Designing an antibody Fv against a bacterial thioesterase

How does an antibody fit a surface that is both oily and charged? This site on a bacterial thioesterase mixes aromatic and aliphatic side chains with acids and bases, spread over strands and loops. A binder must cover the nonpolar groups while giving the polar ones partners in place of the water they lose.

The target sequence is: MKAFYHHEFVVPLEAIDRNGHVNNVAYVQWMQDVAVAHATSVGCTAETQALGATWVARSHQITYLRPAFGGDRLRLTTWITTLRKARSTRQYKFLRLSDDTVLATGATDWVFVDAVSHRPRTIPASVSGCFELVPAAENL

The starting design is: VH: QVQLQESGPGLVKPSETLSLTCSISGVSLSNYEWSWIRQSPGKGLEWIGYIEDSGYTSYNPSLKSRLTISVDTSKNQFSLKITSVTAADTAVYYCASRRFIPGAGFKYWGQGTPVTVSS VL: EIVLTQSPATLSVSPGGRASLSCRASQSIDNELSWYQQKPGQAPRLVIYGASKRATDISPRFSGSRSGTDFNLTISRMQSGDFAVYFCQQNLQGPYTFGQGTKLEIK

Predicted complex (target, then binder):
Amino acid sequence: MKAFYHHEFVVPLEAIDRNGHVNNVAYVQWMQDVAVAHATSVGCTAETQALGATWVARSHQITYLRPAFGGDRLRLTTWITTLRKARSTRQYKFLRLSDDTVLATGATDWVFVDAVSHRPRTIPASVSGCFELVPAAENL
Amino acid sequence: QVQLQESGPGLVKPSETLSLTCSISGVSLSNYEWSWIRQSPGKGLEWIGYIEDSGYTSYNPSLKSRLTISVDTSKNQFSLKITSVTAADTAVYYCASRRFIPGAGFKYWGQGTPVTVSS
Amino acid sequence: EIVLTQSPATLSVSPGGRASLSCRASQSIDNELSWYQQKPGQAPRLVIYGASKRATDISPRFSGSRSGTDFNLTISRMQSGDFAVYFCQQNLQGPYTFGQGTKLEIK
């Protein structure tokens, strides 16, 4: 089971703003899309739904390092660093493949909640077991 | 425990192909960049490129036209070929690994294998 | 290509002393900088990653810092095993590059 989920795509013209590079809001949309894709690919989405639960984002953080342009081929990589109690920290890296440039990095703080009450719920083993966590970088 | 070990000929004739293999133990091939790095007195430490277990590669543009990095997941190995070698390719060759995460360095290294390009 | 310039080329320090090694990047690399220690006949050993984080099993006598594009490695209370060549290395933009090294030798 791979701990890292990769998604490659070409920057569409729709993502380009009036400054001629990728709109910074587009990155947040791509982060959410890849998080859902990763969770779905490992069976987490189906298991969460079966339990009457859902995931909500508590916060996003993104750091913009270099601009991206229309036609750039990007790889968006995501992984989970922590998954305890009701919370999960997910991280992201945007890489331009033509020159191996890190364009942006990000993190999302996700909360596992009851689908009806939206109260936090402890993440059960059937959900946490879907993922292989990536240890914190300082311990590599 | 993670171990990387380079193997291959230590002497290669000019214009021929340098070919090395790195054997990996103690860790799965997934989740890492599997890298070649060389060191010479003239150029110091030079990143050559990496491969992922999927077969995705990234190459130093200065070597790209002569360079092939391959992976054999069944043997837990990856390899380096540099064609048309010259004296400038004389170096100690290391295999090394790095996680995909931002800020990660090359944590695991082989011992290095010297390669001399000489007639 | 991002050039990493290390200074000084050679640094002499008495045992028990303090060393400060400099690495300057030619453009912004955020915290995508690592430091390696290399002794003769050995592979480089990762000591600092992410500009300031110590690698596993590295003594707290080693610390890394960043100010803009200037990076420093500091070694306090120098021990015999700390005298080596040190390299900085960046992973923000390909090709990934190393500095030319600083030789840390006994005074």

Residues are numbered sequentially along each chain, not by an antibody convention, and the binder's are marked heavy or light. All structures and outcomes here are computed predictions, and no binding has been measured.

Round 1. Problem: What happens when we change light aspartate 30 to glutamate, in CDR-L1? Solution: The variant is predicted to bind more weakly than the starting design. Either acid rests against target Leu65, and heavy Tyr56 gains a hydrogen bond to target Asp100, so the contacts do not explain the loss. Perhaps the longer side chain places its charge less comfortably beside the leucine. The starting design remains the best design so far.

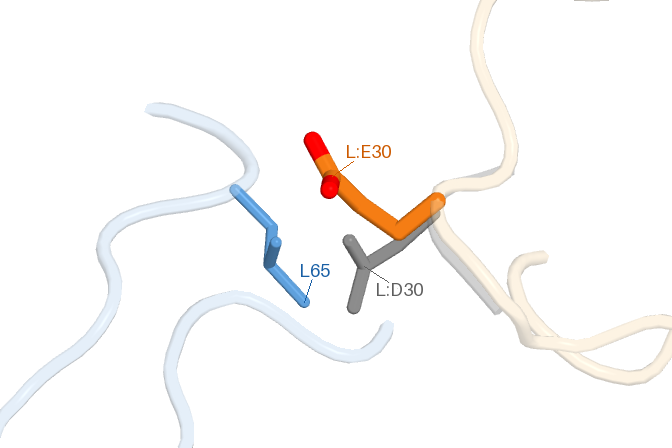
Light aspartate 30 to glutamate beside target Leu65, with the old side chain gray, the new one orange and the target's residues blue. These views use one predicted model apiece and draw its polar contacts as dashes; only those that persist from model to model count as bonds in the text.

Round 2. Problem: How does heavy serine 30 to aspartate, in CDR-H1, affect binding? Solution: Predicted binding is about the same. The serine only grazes target Lys2, and the aspartate makes no lasting contact, while heavy Tyr56 loses its packing against target Arg75. An acid near a lysine evidently does not guarantee a salt bridge. Serine stays.

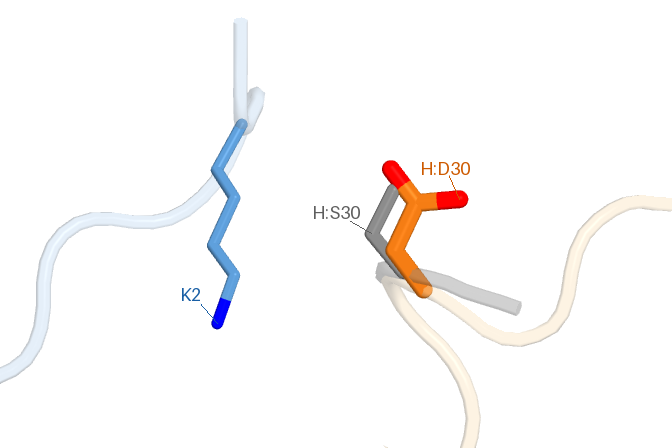
Heavy serine 30 to aspartate, shown with target Lys2.

Round 3. Problem: What follows from heavy arginine 99 to lysine, in CDR-H3? Solution: The modelled interface is neither better nor worse. Arginine lies against target Leu140, whereas lysine just brushes target Val134 and Glu138. Heavy Tyr56 loses contact with target Arg75, and heavy Arg98 no longer sits near the like charge of target Lys93. Lost packing and eased repulsion may cancel. The replacement is not kept.

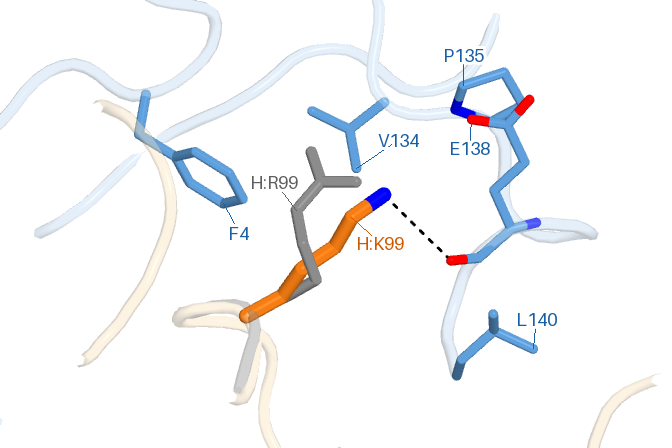
Heavy arginine 99 to lysine, with target Val134, Glu138 and Leu140.

Round 4. Problem: Now take heavy phenylalanine 100 to tryptophan, also in CDR-H3. What does the larger ring do? Solution: It is predicted to weaken binding. Phenylalanine nestles against target Phe4 and His6 and makes a backbone hydrogen bond with target Lys93. Tryptophan keeps those ring contacts, adds packing against target Lys93 and Leu95, and hydrogen-bonds to target Thr77, but the backbone bond disappears. Heavy Arg99 also leaves target Leu140, and light Tyr96 leaves target Asp100, although heavy Tyr56 gains a hydrogen bond to that aspartate. The extra bulk may unseat the loop, costing more than the new contacts repay. Phenylalanine stays.

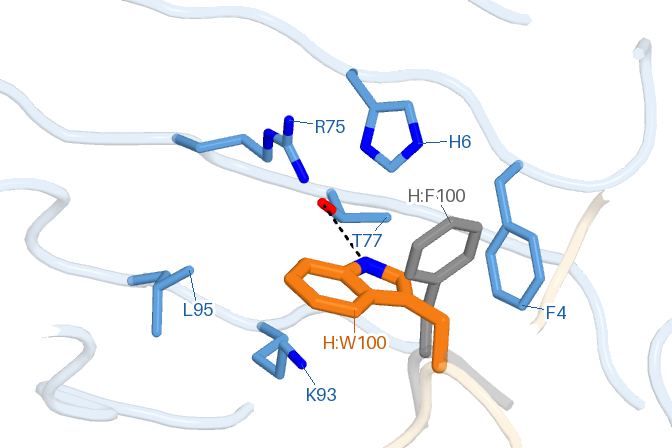
Heavy phenylalanine 100 to tryptophan, among target Phe4, His6, Thr77, Lys93 and Leu95.

Round 5. Problem: How does the design respond to heavy tyrosine 56 to leucine, in CDR-H2? Solution: Predicted binding hardly moves. The tyrosine lies against target Arg75 and Leu97, while leucine only skims these and target Glu8. Heavy Tyr50 gains a hydrogen bond to target Asp100, which may make up for the looser fit. Tyrosine is retained.

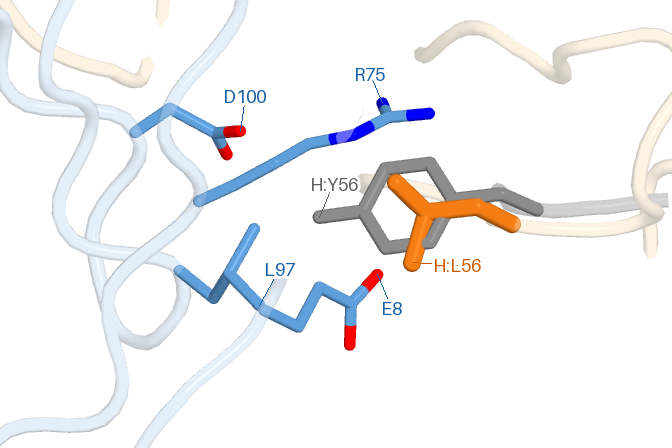
Heavy tyrosine 56 to leucine, with target Glu8, Arg75, Leu97 and Asp100.

Round 6. Problem: What do you expect from heavy proline 102 to glutamate, in CDR-H3? Solution: The modelled interface deteriorates sharply. Proline fits against target Trp79, Lys93 and Thr105. Glutamate touches and hydrogen-bonds to the threonine but loses the tryptophan and lysine, forming no salt bridge with the latter. This patch probably prefers a compact nonpolar ring to a charge that is costly to strip of water, and proline's rigidity may also shape the loop. Proline stays.

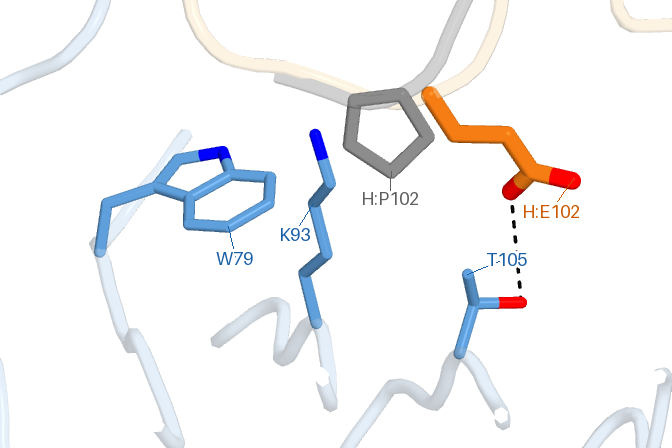
Heavy proline 102 to glutamate, with target Trp79, Lys93 and Thr105.

Round 7. Problem: What do you expect from light glutamate 32 to phenylalanine, in CDR-L1? Solution: This variant is predicted to bind more tightly. Glutamate has no stable partner on the target, whereas phenylalanine settles against target Leu65 and Val102. Covering these nonpolar side chains is a likely source of the gain, though the heavy chain adjusts too. Heavy Tyr50 hydrogen-bonds to target Asp100, heavy Arg99 forms a salt bridge with target Glu138, and heavy Arg98 is no longer close to target Lys93. Heavy Tyr56 trades its contact with target Arg75 for a hydrogen bond to the backbone of target Leu97. This becomes the best design so far, and light Phe32 is carried forward.

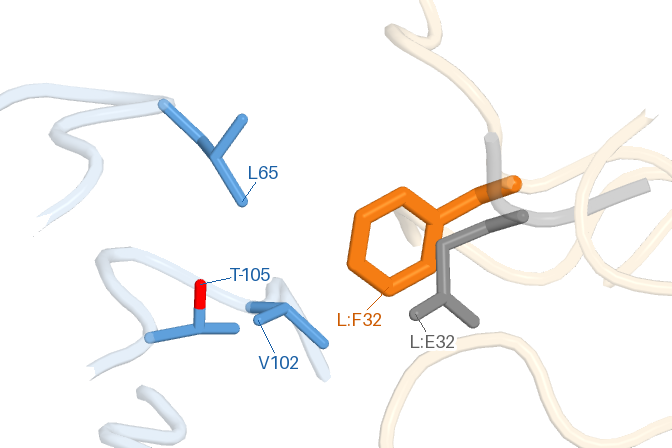
Light glutamate 32 to phenylalanine, with target Leu65, Val102 and Thr105.

Round 8. Problem: What is the effect of heavy glycine 105 to tyrosine, in CDR-H3? Solution: Predicted binding is level with the best design so far. Tyrosine turns a glancing contact with target Leu140 into real packing, and heavy Asn31 gains hydrogen bonds to target Glu132 and the backbone of target Ala3. However, heavy Tyr56 loses its bond to target Leu97, light Tyr49 comes away from target Asn139, and light Leu92 from target Leu65. The exchange seems even, and glycine stays.

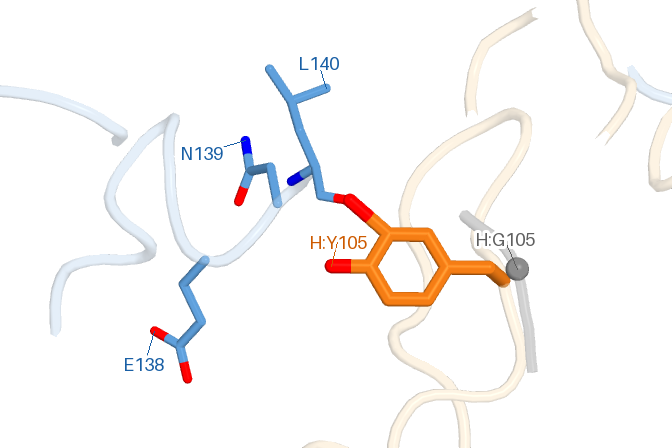
Heavy glycine 105 to tyrosine, with target Glu138, Asn139 and Leu140.

Round 9. Problem: How does light tyrosine 96 to tryptophan, in CDR-L3, fare? Solution: The modelled interface holds steady. At this stage tyrosine only brushes target Asp100, and tryptophan finds no lasting contact, so there appears to be little lost and nothing gained. Tyrosine is kept.

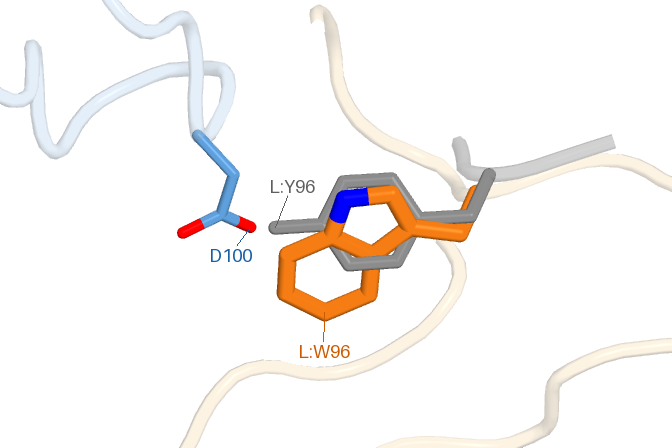
Light tyrosine 96 to tryptophan, shown with target Asp100.

Round 10. Problem: What happens with heavy aspartate 53 to glycine, in CDR-H2? Solution: Binding is predicted to stay much the same. The aspartate forms a salt bridge with target Lys2 in the starting design but by now only grazes it, which may explain why glycine can do without that contact. Elsewhere, heavy Tyr32 hydrogen-bonds to the backbone of target Leu140, and light Tyr49 meets target Glu138. Heavy Arg99 loses target Phe4 and its salt bridge with target Glu138, and heavy Lys107 loses target Leu140. Aspartate stays.

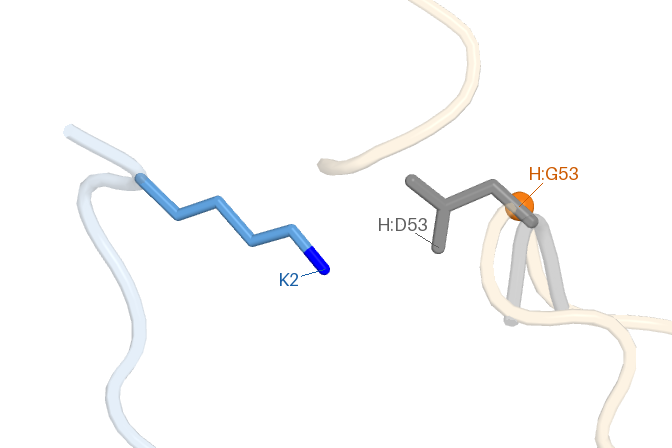
Heavy aspartate 53 to glycine, shown with target Lys2.

Round 11. Problem: Back in CDR-H1, what does heavy serine 30 to asparagine do? Solution: It leaves predicted binding essentially unchanged. Serine now rests against target Lys2, and asparagine does likewise, its amide adding no hydrogen bond to the target. Serine is retained.

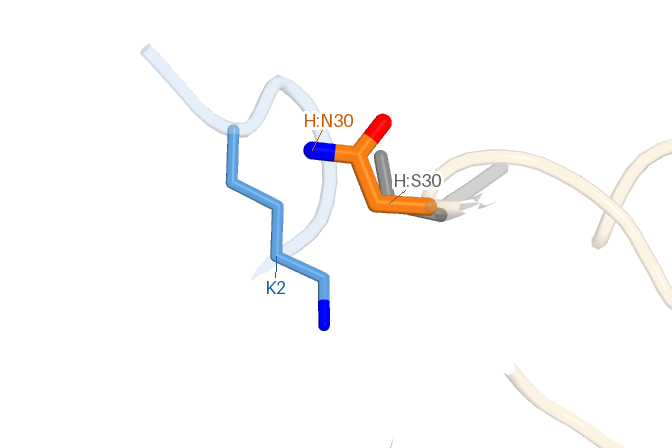
Heavy serine 30 to asparagine, shown with target Lys2.

Round 12. Problem: Next door, what comes of heavy asparagine 31 to phenylalanine? Solution: The variant is predicted to bind about as tightly as before. Asparagine touches target Phe4, and the ring extends this to target Ala3 and Glu132. Meanwhile heavy Tyr56 loses its bond to target Leu97, heavy Arg99 leaves target Phe4, and heavy Lys107 leaves target Leu140. These losses may offset the broader contact. Asparagine stays.

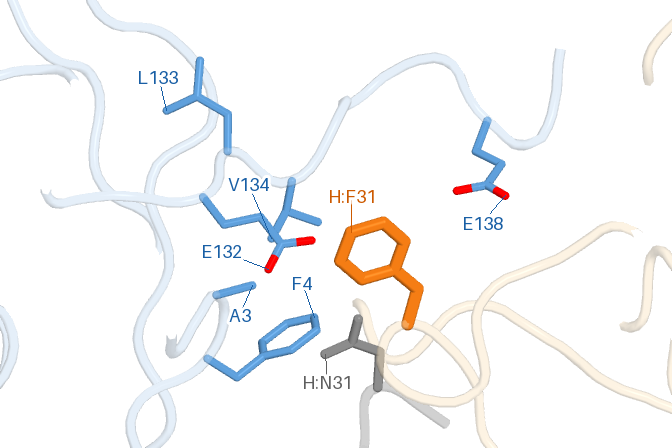
Heavy asparagine 31 to phenylalanine, with target Ala3, Phe4 and Glu132.

Round 13. Problem: What results from heavy glutamate 52 to glutamine, in CDR-H2? Solution: No clear change in binding is predicted. The salt bridge with target Arg75 becomes a neutral hydrogen bond, and heavy Tyr56 loses its bond to the backbone of target Leu97. A polar partner seems sufficient for this arginine, charged or not. Glutamate is kept.

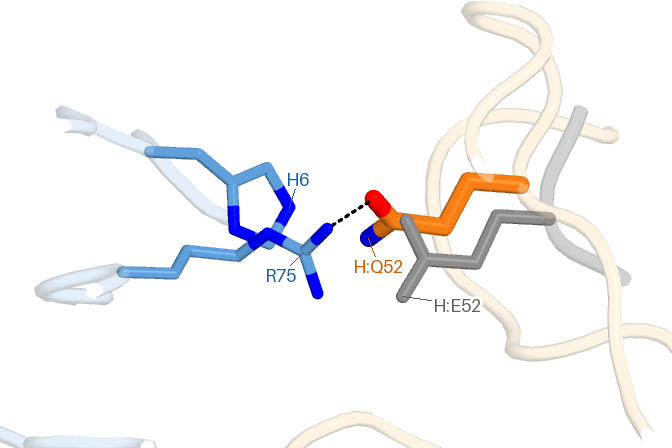
Heavy glutamate 52 to glutamine, with target His6 and Arg75.

Round 14. Problem: How does heavy glutamate 33 to tyrosine, in CDR-H1, fare? Solution: The replacement is predicted to strengthen binding. Glutamate makes no persistent contact with the target, while tyrosine hydrogen-bonds to target Lys93. Heavy Tyr50 now also leans on target Asp100, and light Tyr96 hydrogen-bonds to that residue's backbone, although heavy Tyr56 loses its bond to target Leu97 and heavy Arg99 leaves target Phe4. Tyrosine probably reaches a partner that the shorter acid cannot, and it may avoid burying a charge. With heavy Tyr33 carried forward, this is the best design so far.

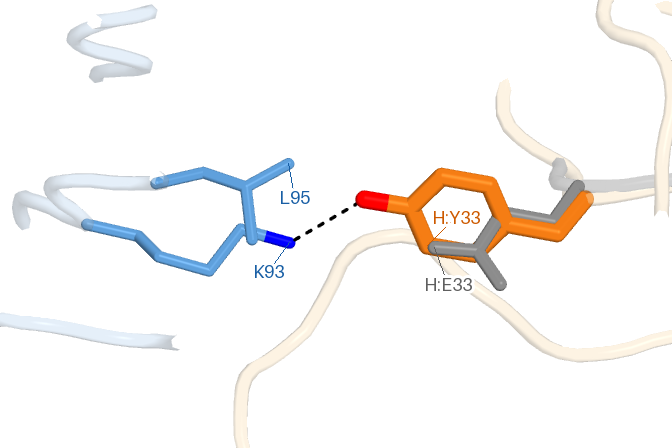
Heavy glutamate 33 to tyrosine, with target Lys93 and Leu95.

Round 15. Problem: In the framework, what is the effect of light tyrosine 49 to threonine? Solution: The modelled interface is about as good as before. A faint contact with target Asn139 gives way to packing against target Leu140, apparently an even trade at the end of the target chain. Tyrosine stays.

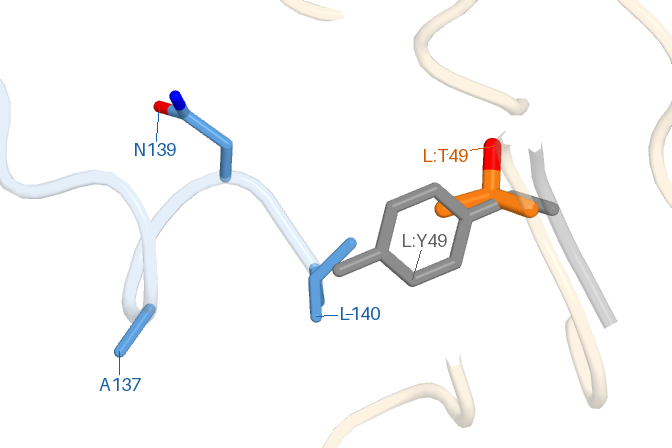
Light tyrosine 49 to threonine, with target Ala137, Asn139 and Leu140.

Round 16. Problem: What about light tyrosine 49 to methionine? Solution: Predicted binding again shows little change. Methionine gives up the slight touch on target Asn139 and holds no stable contact of its own. Since tyrosine, threonine and methionine fare alike, this position probably contributes little. The replacement is not kept.

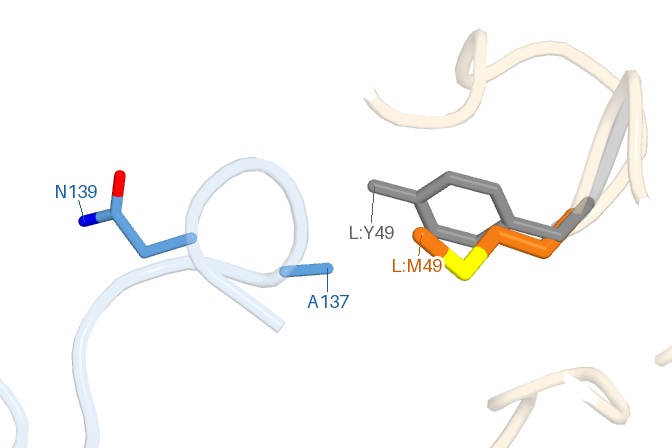
Light tyrosine 49 to methionine, with target Ala137 and Asn139.

The best design overall comes from round 14. It combines light glutamate 32 to phenylalanine with heavy glutamate 33 to tyrosine, its interface is modelled with confidence, and it is predicted to bind far more tightly than the starting design.

Its sequence is: VH: QVQLQESGPGLVKPSETLSLTCSISGVSLSNYYWSWIRQSPGKGLEWIGYIEDSGYTSYNPSLKSRLTISVDTSKNQFSLKITSVTAADTAVYYCASRRFIPGAGFKYWGQGTPVTVSS VL: EIVLTQSPATLSVSPGGRASLSCRASQSIDNFLSWYQQKPGQAPRLVIYGASKRATDISPRFSGSRSGTDFNLTISRMQSGDFAVYFCQQNLQGPYTFGQGTKLEIK

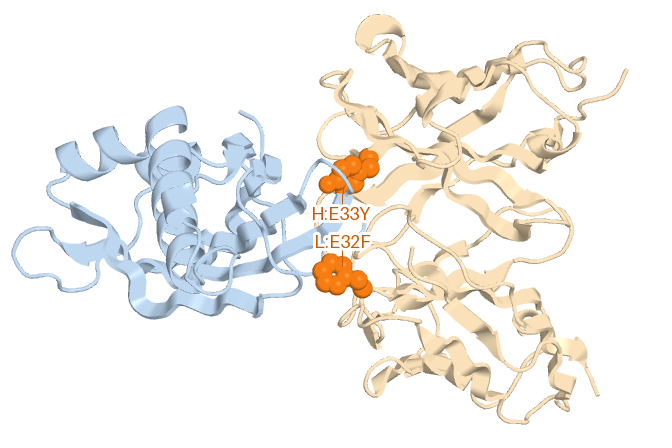
The whole final complex, with the target pale blue, the binder pale orange and the side chains that differ from the start as orange spheres.

So what does this target want from a binder? The predictions favor a snug nonpolar stretch in CDR-H3, with heavy Phe100 against target Phe4 and His6, heavy Ile101 against target Phe4, Trp79 and Val134, and heavy Pro102 against target Trp79, Lys93 and Thr105. They also favor a hydrophobic ring at light position 32 to cover target Leu65 and Val102, and a long, neutral hydrogen-bonding side chain at heavy position 33 to reach target Lys93. Each of these takes the place of an acid with no steady partner on the target.

Polar contacts complete the modelled interface. Light Leu92 and Gly94 pair backbone to backbone with target Val102, Asp99 and Asp100, while heavy Tyr50, heavy Ser58 and light Tyr96 hydrogen-bond to target Asp100, though most of these positions go untested. At heavy position 52, either an acid or an amide serves target Arg75.

The predictions argue against glutamate in place of heavy Pro102 above all, and also against enlarging heavy Phe100 to tryptophan or lengthening light Asp30 to glutamate. They show little reward for the replacements tried near the two ends of the target chain, where added contact often comes with losses elsewhere.